# Interface mutations in a minibinder against NrdI

The target is NrdI from Staphylococcaceae, a flavoprotein involved in the assembly of class Ib ribonucleoside-diphosphate reductase. The site consists mainly of loops and neighbouring helices and contains several aromatic side chains.

Target sequence: MTREIKVFYFTKTGNTKAFADCLDVETTDISEMPVSDKSFVLMTPTYFYGQVPEEVVKWMTDNKERIIGVIGFGNRNWGAQYFTMSADKISESYDVPLLARVEMRGTNDEIEQVNEILAEMGGR

Starting sequence of the 76-residue binder: DLPVVTYKISKREEGDYNVFRINIKENGKEVSKIDIYSDKKTGKVYVYDKKEKEMKFFAEPKNPIATEKEVDEFIQ

Co-folded model of the target and the binder:
Amino acid sequence: MTREIKVFYFTKTGNTKAFADCLDVETTDISEMPVSDKSFVLMTPTYFYGQVPEEVVKWMTDNKERIIGVIGFGNRNWGAQYFTMSADKISESYDVPLLARVEMRGTNDEIEQVNEILAEMGGR
Amino acid sequence: DLPVVTYKISKREEGDYNVFRINIKENGKEVSKIDIYSDKKTGKVYVYDKKEKEMKFFAEPKNPIATEKEVDEFIQ
Repeated sequence: MTREIKVFYFTKTGNTKAFADCLDVETTDISEMPVSDKSFVLMTPTYFYGQVPEEVVKWMTDNKERIIGVIGFGNRNWGAQYFTMSADKISESYDVPLLARVEMRGTNDEIEQVNEILAEMGGR
Repeated sequence: DLPVVTYKISKREEGDYNVFRINIKENGKEVSKIDIYSDKKTGKVYVYDKKEKEMKFFAEPKNPIATEKEVDEFIQ
């Protein structure tokens, strides 16, 4: 039996949700499930100069044992050094791979790439 | 541990600009105060970080930014 994984996201303004809604797999807003019962990939935006959103930090306090990867969302206009830096911080803090970096709502190519990554993680 | 980051946005007007001030806190302590200048005539947006004391052209959105909600959507 293939190990089941979940995909969670946080979205402030809808960009991450819009991307998540285009994926082939079910995705869940972190607000809808305070504690995951399965291993998961987290999709998170980045605030300003690379900060992790408060909502994500709080949720990870109760979910850190099951994270297996992170996908970062951001806006390059804040500067290349900060682009998706929230995901770098999560990757470093919880020792999980940073799987992809997406700008804003993403492109069709980014959506396809993430679908392939998630299929490999779930199907392995 | 990752810091808890919160922010608040307030609006003021300065001449030809709508100016949005963002106060960013980490674990309850202010770590940054950013002013975003939205030019009412051109729609060009500039960022000024008082800590860095540097003004930088940021973007020219299709519609001029005039409200805190629009700024919030813009800065993600």

In the starting complex, binder strands and a C-terminal helix cover an aromatic patch formed by target Tyr47, Phe48, Tyr49 and Trp78. The binder's N-terminal segment runs past target Gln51, Val52 and Glu54 toward Lys89 and Ser93, while its C-terminus lies by target Lys12 and Thr13.

All structures and binding changes are computational predictions, not measurements. Each candidate is made from, and compared with, the best design so far, called the template.

## The N-terminal loop and first strand

L2K+E73P is predicted to be harmful. In the template, binder Leu2 rests against target Val52, Val57, Lys89 and Ser93, and binder Glu73 touches target Thr13. The candidate cannot be placed reliably on the target. A charge beside the valines or a proline in the binder's helix could each be responsible.

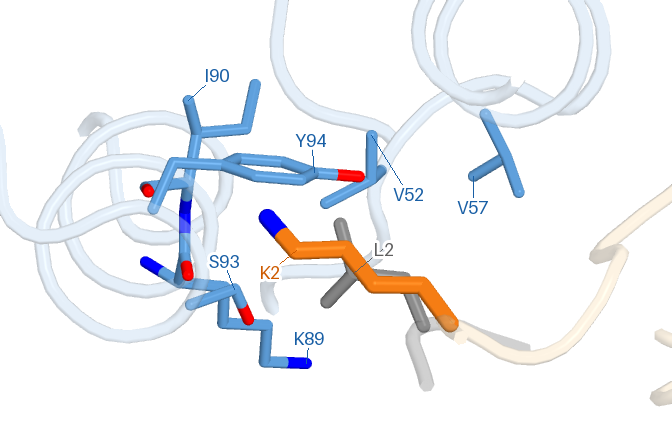
L2K overlaid on the template's pose, with the old side chain in gray, the new one in orange and target residues, including Val52, Val57 and Lys89, in blue. The close-ups each come from a single predicted structure, whose polar contacts are dashed; the text counts only contacts that most of the models share.

L2H is also predicted to be harmful. No dependable bound arrangement emerges, possibly because a polar imidazole ring is a poor substitute for leucine against target Val52 and Val57.

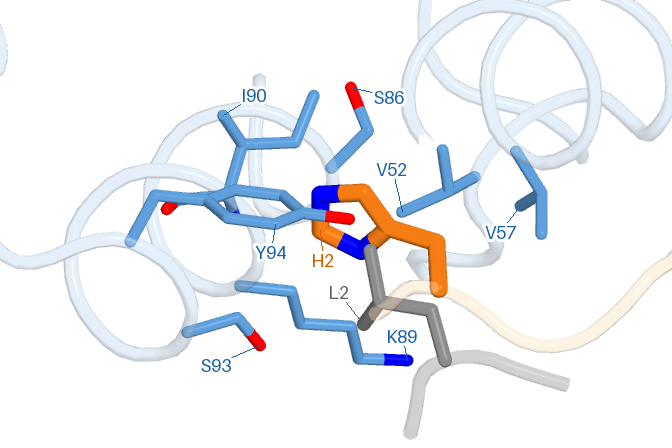
L2H overlaid on the template's pose, near target Val52, Val57, Lys89 and Ser93.

For L2K alone, the prediction is again harmful. Its pose is uncertain too, so lysine can unsettle the modelled complex without the proline. Together with the histidine result, this suggests that binder position 2 needs a nonpolar side chain.

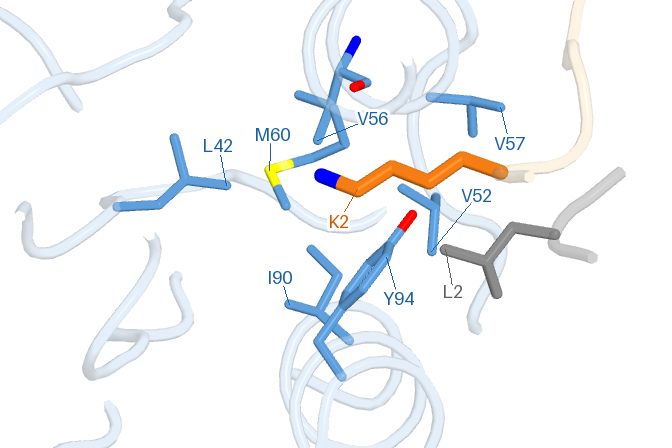
L2K overlaid on the template's pose, among target Val52, Val57, Ile90 and Tyr94.

Y7Q+E73W is predicted to be harmful, leaving the starting design as the template. Binder Tyr7 originally lies against target Tyr47 and Phe48, but the candidate's contacts cannot be assigned with confidence. Loss of ring-to-ring packing is a plausible cause, although the bulky tryptophan replacing Glu73 beside target Thr13 may contribute.

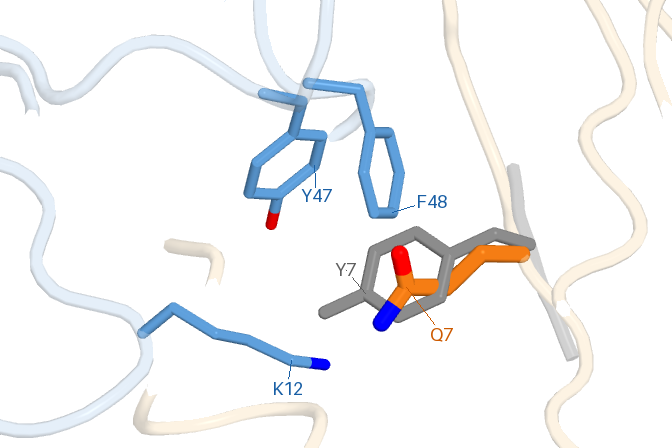
Y7Q overlaid on the template's pose, beside target Lys12, Tyr47 and Phe48.

## The aromatic patch and the binder's helix

I34F is predicted to be very helpful and becomes the template. Isoleucine on the binder's third strand contacts target Phe48 and Tyr49; phenylalanine keeps both and also reaches Trp78. The larger, flat side chain probably fills the space between these rings better. Elsewhere, binder Leu2, Ile24 and Ile75 gain contacts with target Tyr94, Gln51 and Lys12, respectively, while binder Thr6 loses target Glu54 and binder Gln76 loses target Thr13.

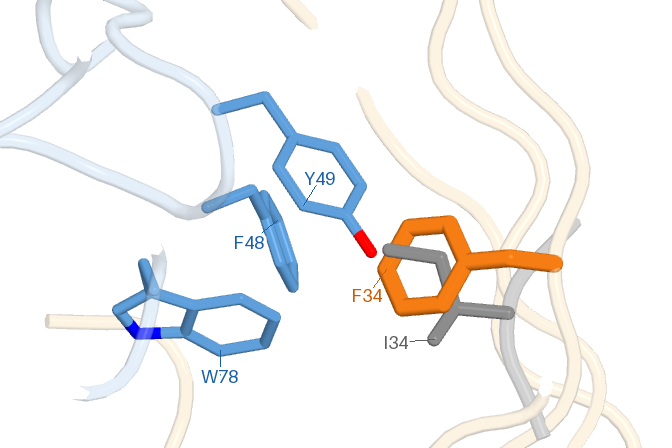
I34F with target Phe48, Tyr49 and Trp78.

F58T is predicted to be very harmful. Phe58, on the binder's fifth strand, lies against target Asn77 and Trp78 and shares a backbone hydrogen bond with Asn77. With threonine, the binder has no well-defined placement, suggesting that a small polar group cannot replace the ring's broad surface.

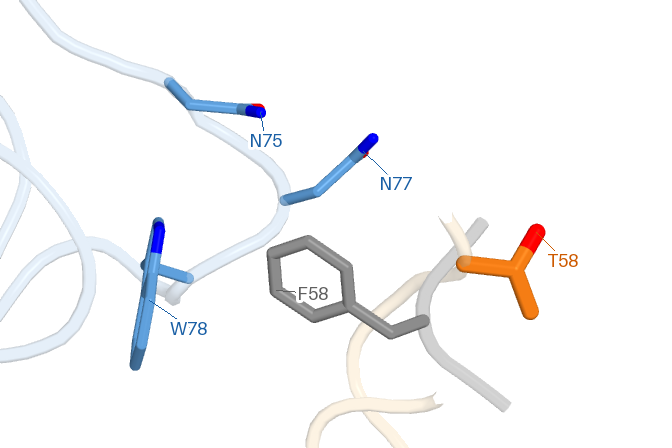
F58T with target Asn75, Asn77 and Trp78.

The predicted effect of D72P is strongly harmful. Both aspartate and proline touch target Lys12 from the binder's helix, although binder Ile75 loses its contact with that lysine. This modest change hardly explains the size of the effect. Proline lacks a backbone amide hydrogen and may distort the helix.

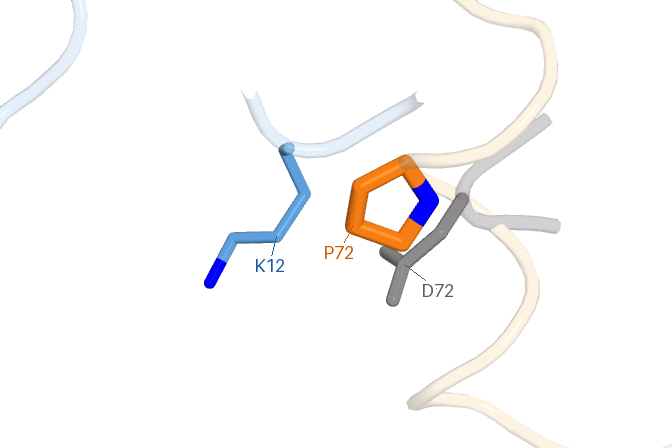
D72P beside target Lys12.

## The segment alongside target Glu54

V4A is predicted to be very helpful and is carried forward with I34F. Valine in the binder's N-terminal loop only grazes target Glu54 and Val57, whereas alanine sits against both. Neighbouring binder Val5 gains backbone-to-backbone hydrogen bonds with target Val52 and Glu54, plus contact with Tyr47. The smaller side chain appears to let the two main chains approach and pair, outweighing the contacts that binder Leu2 loses with target Val52, Val57 and Tyr94.

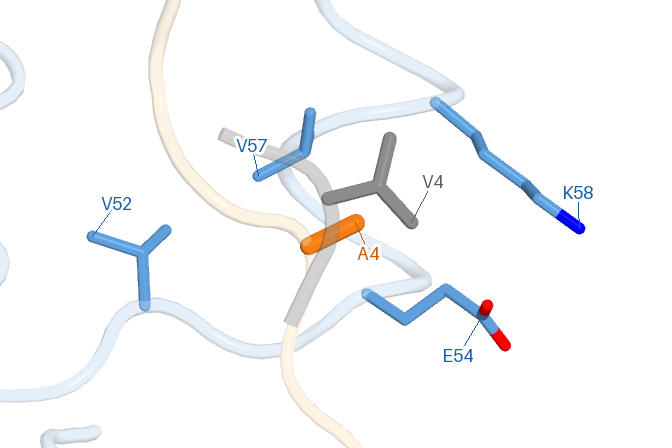
V4A with target Val52, Glu54, Val57 and Lys58.

At the same position, A4L is predicted to be very harmful. Leucine keeps contact with target Glu54 but exchanges Val57 for Lys58. Binder Val5 loses its hydrogen bond with target Val52 and its contact with Tyr47, even as binder Leu2 recovers some packing. This partial reversal supports the idea that bulk at position 4 holds the backbones apart.

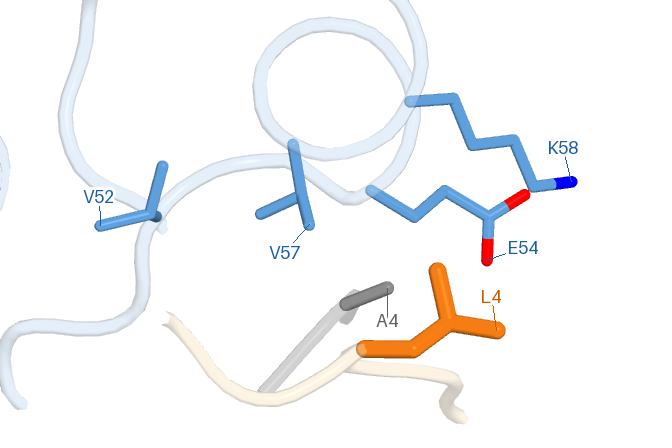
A4L with target Val52, Glu54, Val57 and Lys58.

T6S+D49N is predicted to be helpful, and both mutations join the template. Binder Ser6 touches target Glu54 just as threonine does, and position 49, on the binder's fourth strand, has no persistent target contact in either form. The backbone hydrogen bond between binder Phe58 and target Asn77 disappears. These contacts do not explain the gain, and neither mutation can be credited alone.

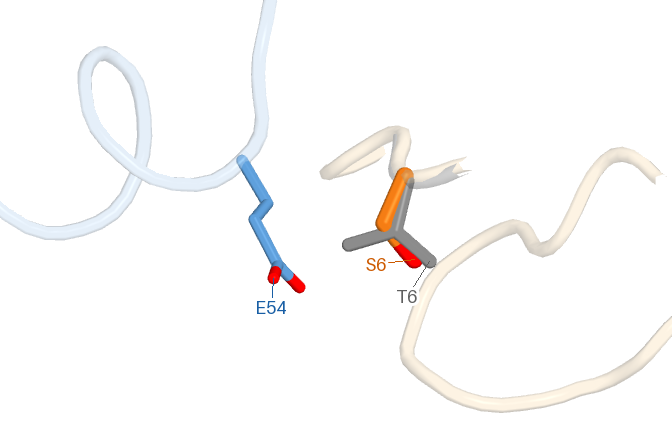
T6S beside target Glu54.

## The strands and C-terminus around target Phe48 and Trp78

Y7T is predicted to be strongly harmful. In this template, binder Tyr7 spans target Lys12, Tyr47 and Phe48; threonine merely brushes Phe48 and Glu54. The binder's N-terminal contacts rearrange: Asp1 gains a salt bridge with target Lys64, but Ala4 loses target Glu54 and Val57, and Val5 loses target Tyr47. The tyrosine ring may help hold this whole segment in position.

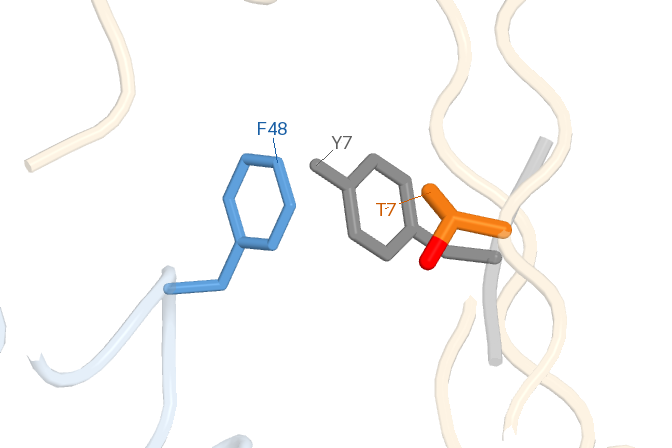
Y7T near target Phe48, with the earlier binder overlaid on the new pose.

For V47R+Q76W, the prediction is very harmful. On the binder's fourth strand, position 47 trades packing against target Trp78 for a hydrogen bond to Tyr49. Binder Trp76 keeps glutamine's contact with target Thr13 and adds Thr46, Tyr47, Phe48 and a backbone hydrogen bond to Asn15. However, binder Ile75 loses its backbone hydrogen bond to target Trp78. The disturbance around Trp78 may outweigh the added contacts, though the two mutations' effects cannot be separated.

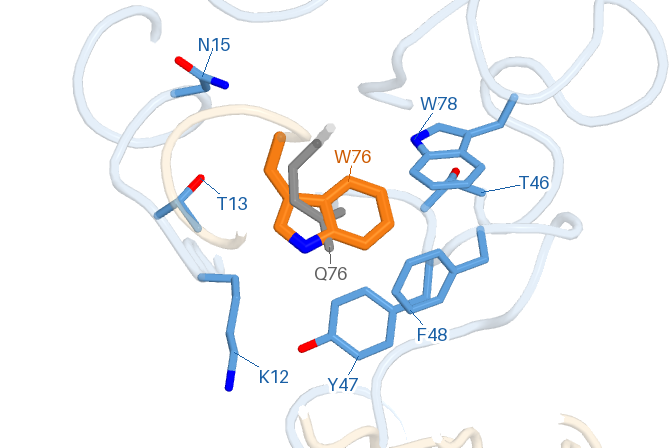
Q76W with target Thr13, Asn15, Thr46, Tyr47, Phe48 and Trp78.

F58Y+D72L is likewise predicted to be very harmful. In the template, binder Phe58 meets target Asn77 and Trp78, and binder Asp72 meets target Thr13; the candidate yields no trustworthy pose. The added hydroxyl may fit poorly, or leucine may be ill suited to the polar surroundings of position 72.

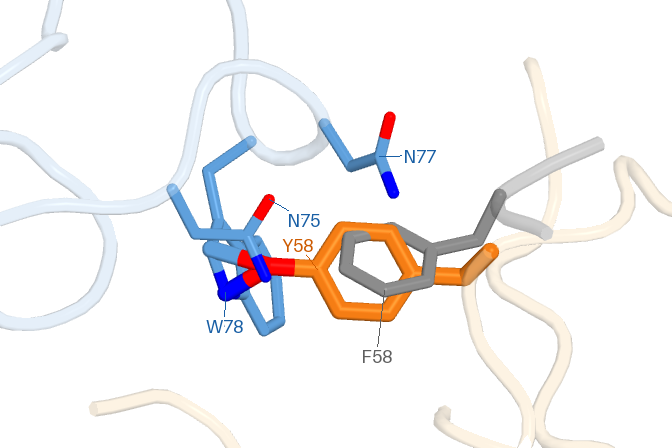
F58Y with target Asn75, Asn77 and Trp78.

I22L is predicted to be harmless, with no clear gain, so the template keeps isoleucine. Either residue contacts target Phe48 from the binder's second strand. Nonpolar bulk seems to matter more here than the position of the branch.

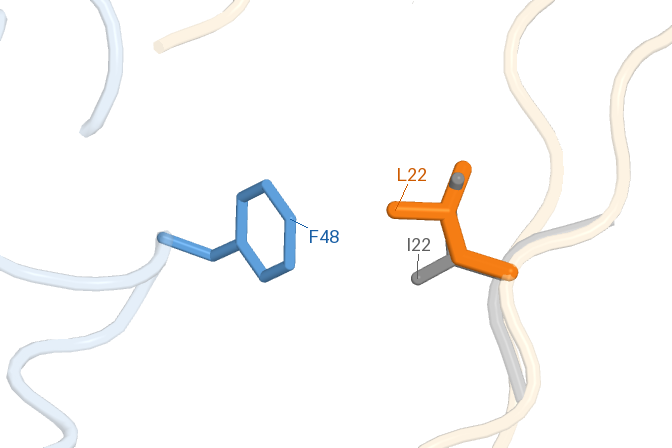
I22L beside target Phe48.

Together, I36W+F74L are predicted to be very harmful. On the binder's third strand, Trp36 makes fuller contact with target Trp78 than isoleucine does. In the binder's helix, Leu74 exchanges phenylalanine's glancing contacts with target Asn75 and Met104 for a backbone hydrogen bond to Trp78, and binder Ile75 and Gln76 also gain hydrogen bonds. Yet binder Phe34 loses target Tyr49 and Trp78, and binder Val47 loses Trp78 as well. The pair may displace packing that is worth more than the new bonds.

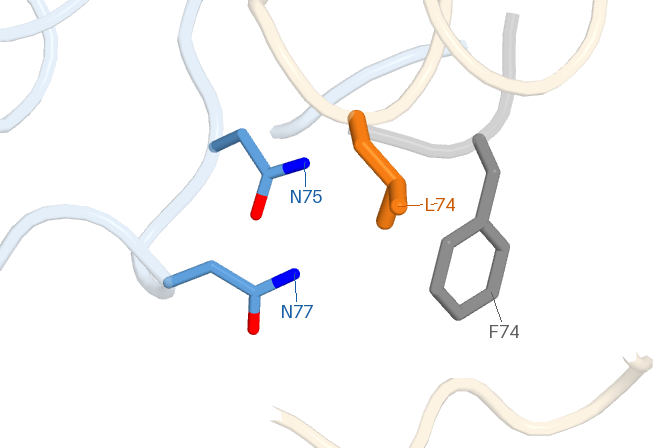
F74L with target Asn75 and Asn77.

## Side chains of the N-terminal segment

L2I is predicted to be harmless, faring about the same as the template, and is not retained. Binder Leu2 now contacts target Lys89, Ile90 and Ser93, and isoleucine adds Val52 and Val57 without evident benefit. Its acceptance fits the nonpolar preference inferred from lysine and histidine in the starting design.

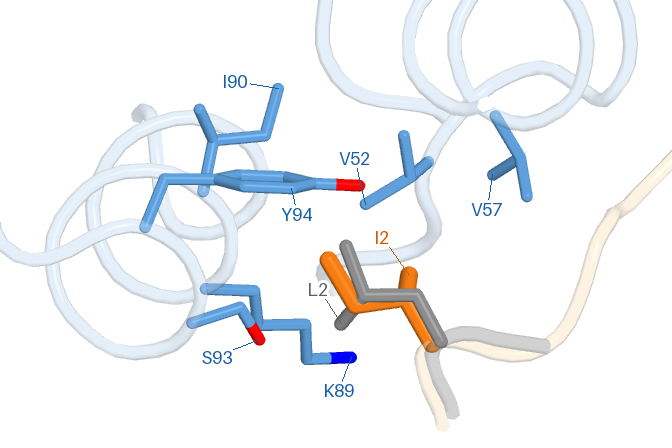
L2I with target Val52, Val57, Lys89, Ile90 and Ser93.

Y7I is predicted to be very harmful. With the ring that meets target Lys12, Tyr47 and Phe48 removed, the binder cannot be positioned with confidence. Hydrophobicity alone therefore seems insufficient: the isoleucine, threonine and glutamine candidates are all consistent with a need for tyrosine's reach and flat face.

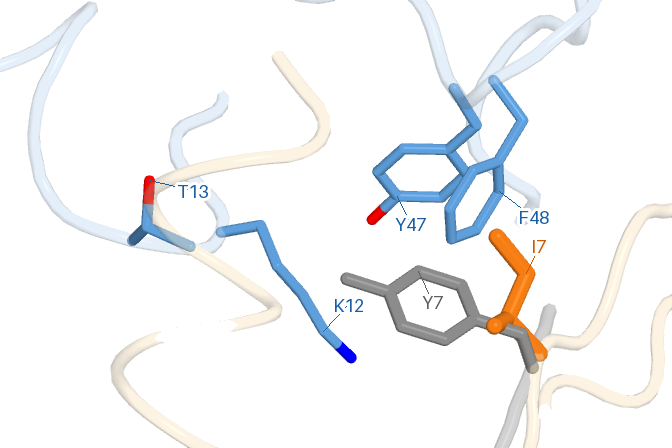
Y7I with target Lys12, Thr13, Tyr47 and Phe48.

## The interface as a whole

The best design carries V4A+T6S+I34F+D49N and is predicted to bind far better than the starting design, with a confidently modelled interface.

Final sequence: DLPAVSYKISKREEGDYNVFRINIKENGKEVSKFDIYSDKKTGKVYVYNKKEKEMKFFAEPKNPIATEKEVDEFIQ

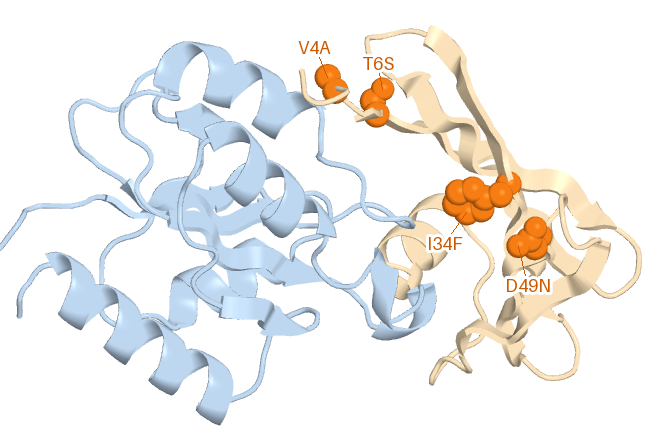
The final complex, with the target in pale blue, the binder in pale orange and the side chains that differ from the start as orange spheres.

The predictions favor a binder that covers target Phe48 and Trp78 with aromatic and aliphatic side chains. Binder Phe34 bridges these two rings and Tyr49, binder Tyr7 lies against target Tyr47 and Phe48, and binder Phe58 meets target Asn77 and Trp78. Binder Ile22, Ile24, Val47 and Ile75 complete this surface, with leucine equally acceptable at position 22.

At the binder's N-terminus, they favor leucine or isoleucine at position 2 and a small residue, alanine, at position 4, which appears to let Val5 pair with the backbone of target Val52 and Glu54. Binder Ser6 and Asn49 are supported only as a pair.

The changes to avoid in the binder, according to these predictions, are lysine or histidine at position 2, bulk at position 4, loss of the ring at position 7 or 58, and proline at helical position 72. Extra contacts are also unlikely to pay off when they come at the expense of the existing packing around target Trp78.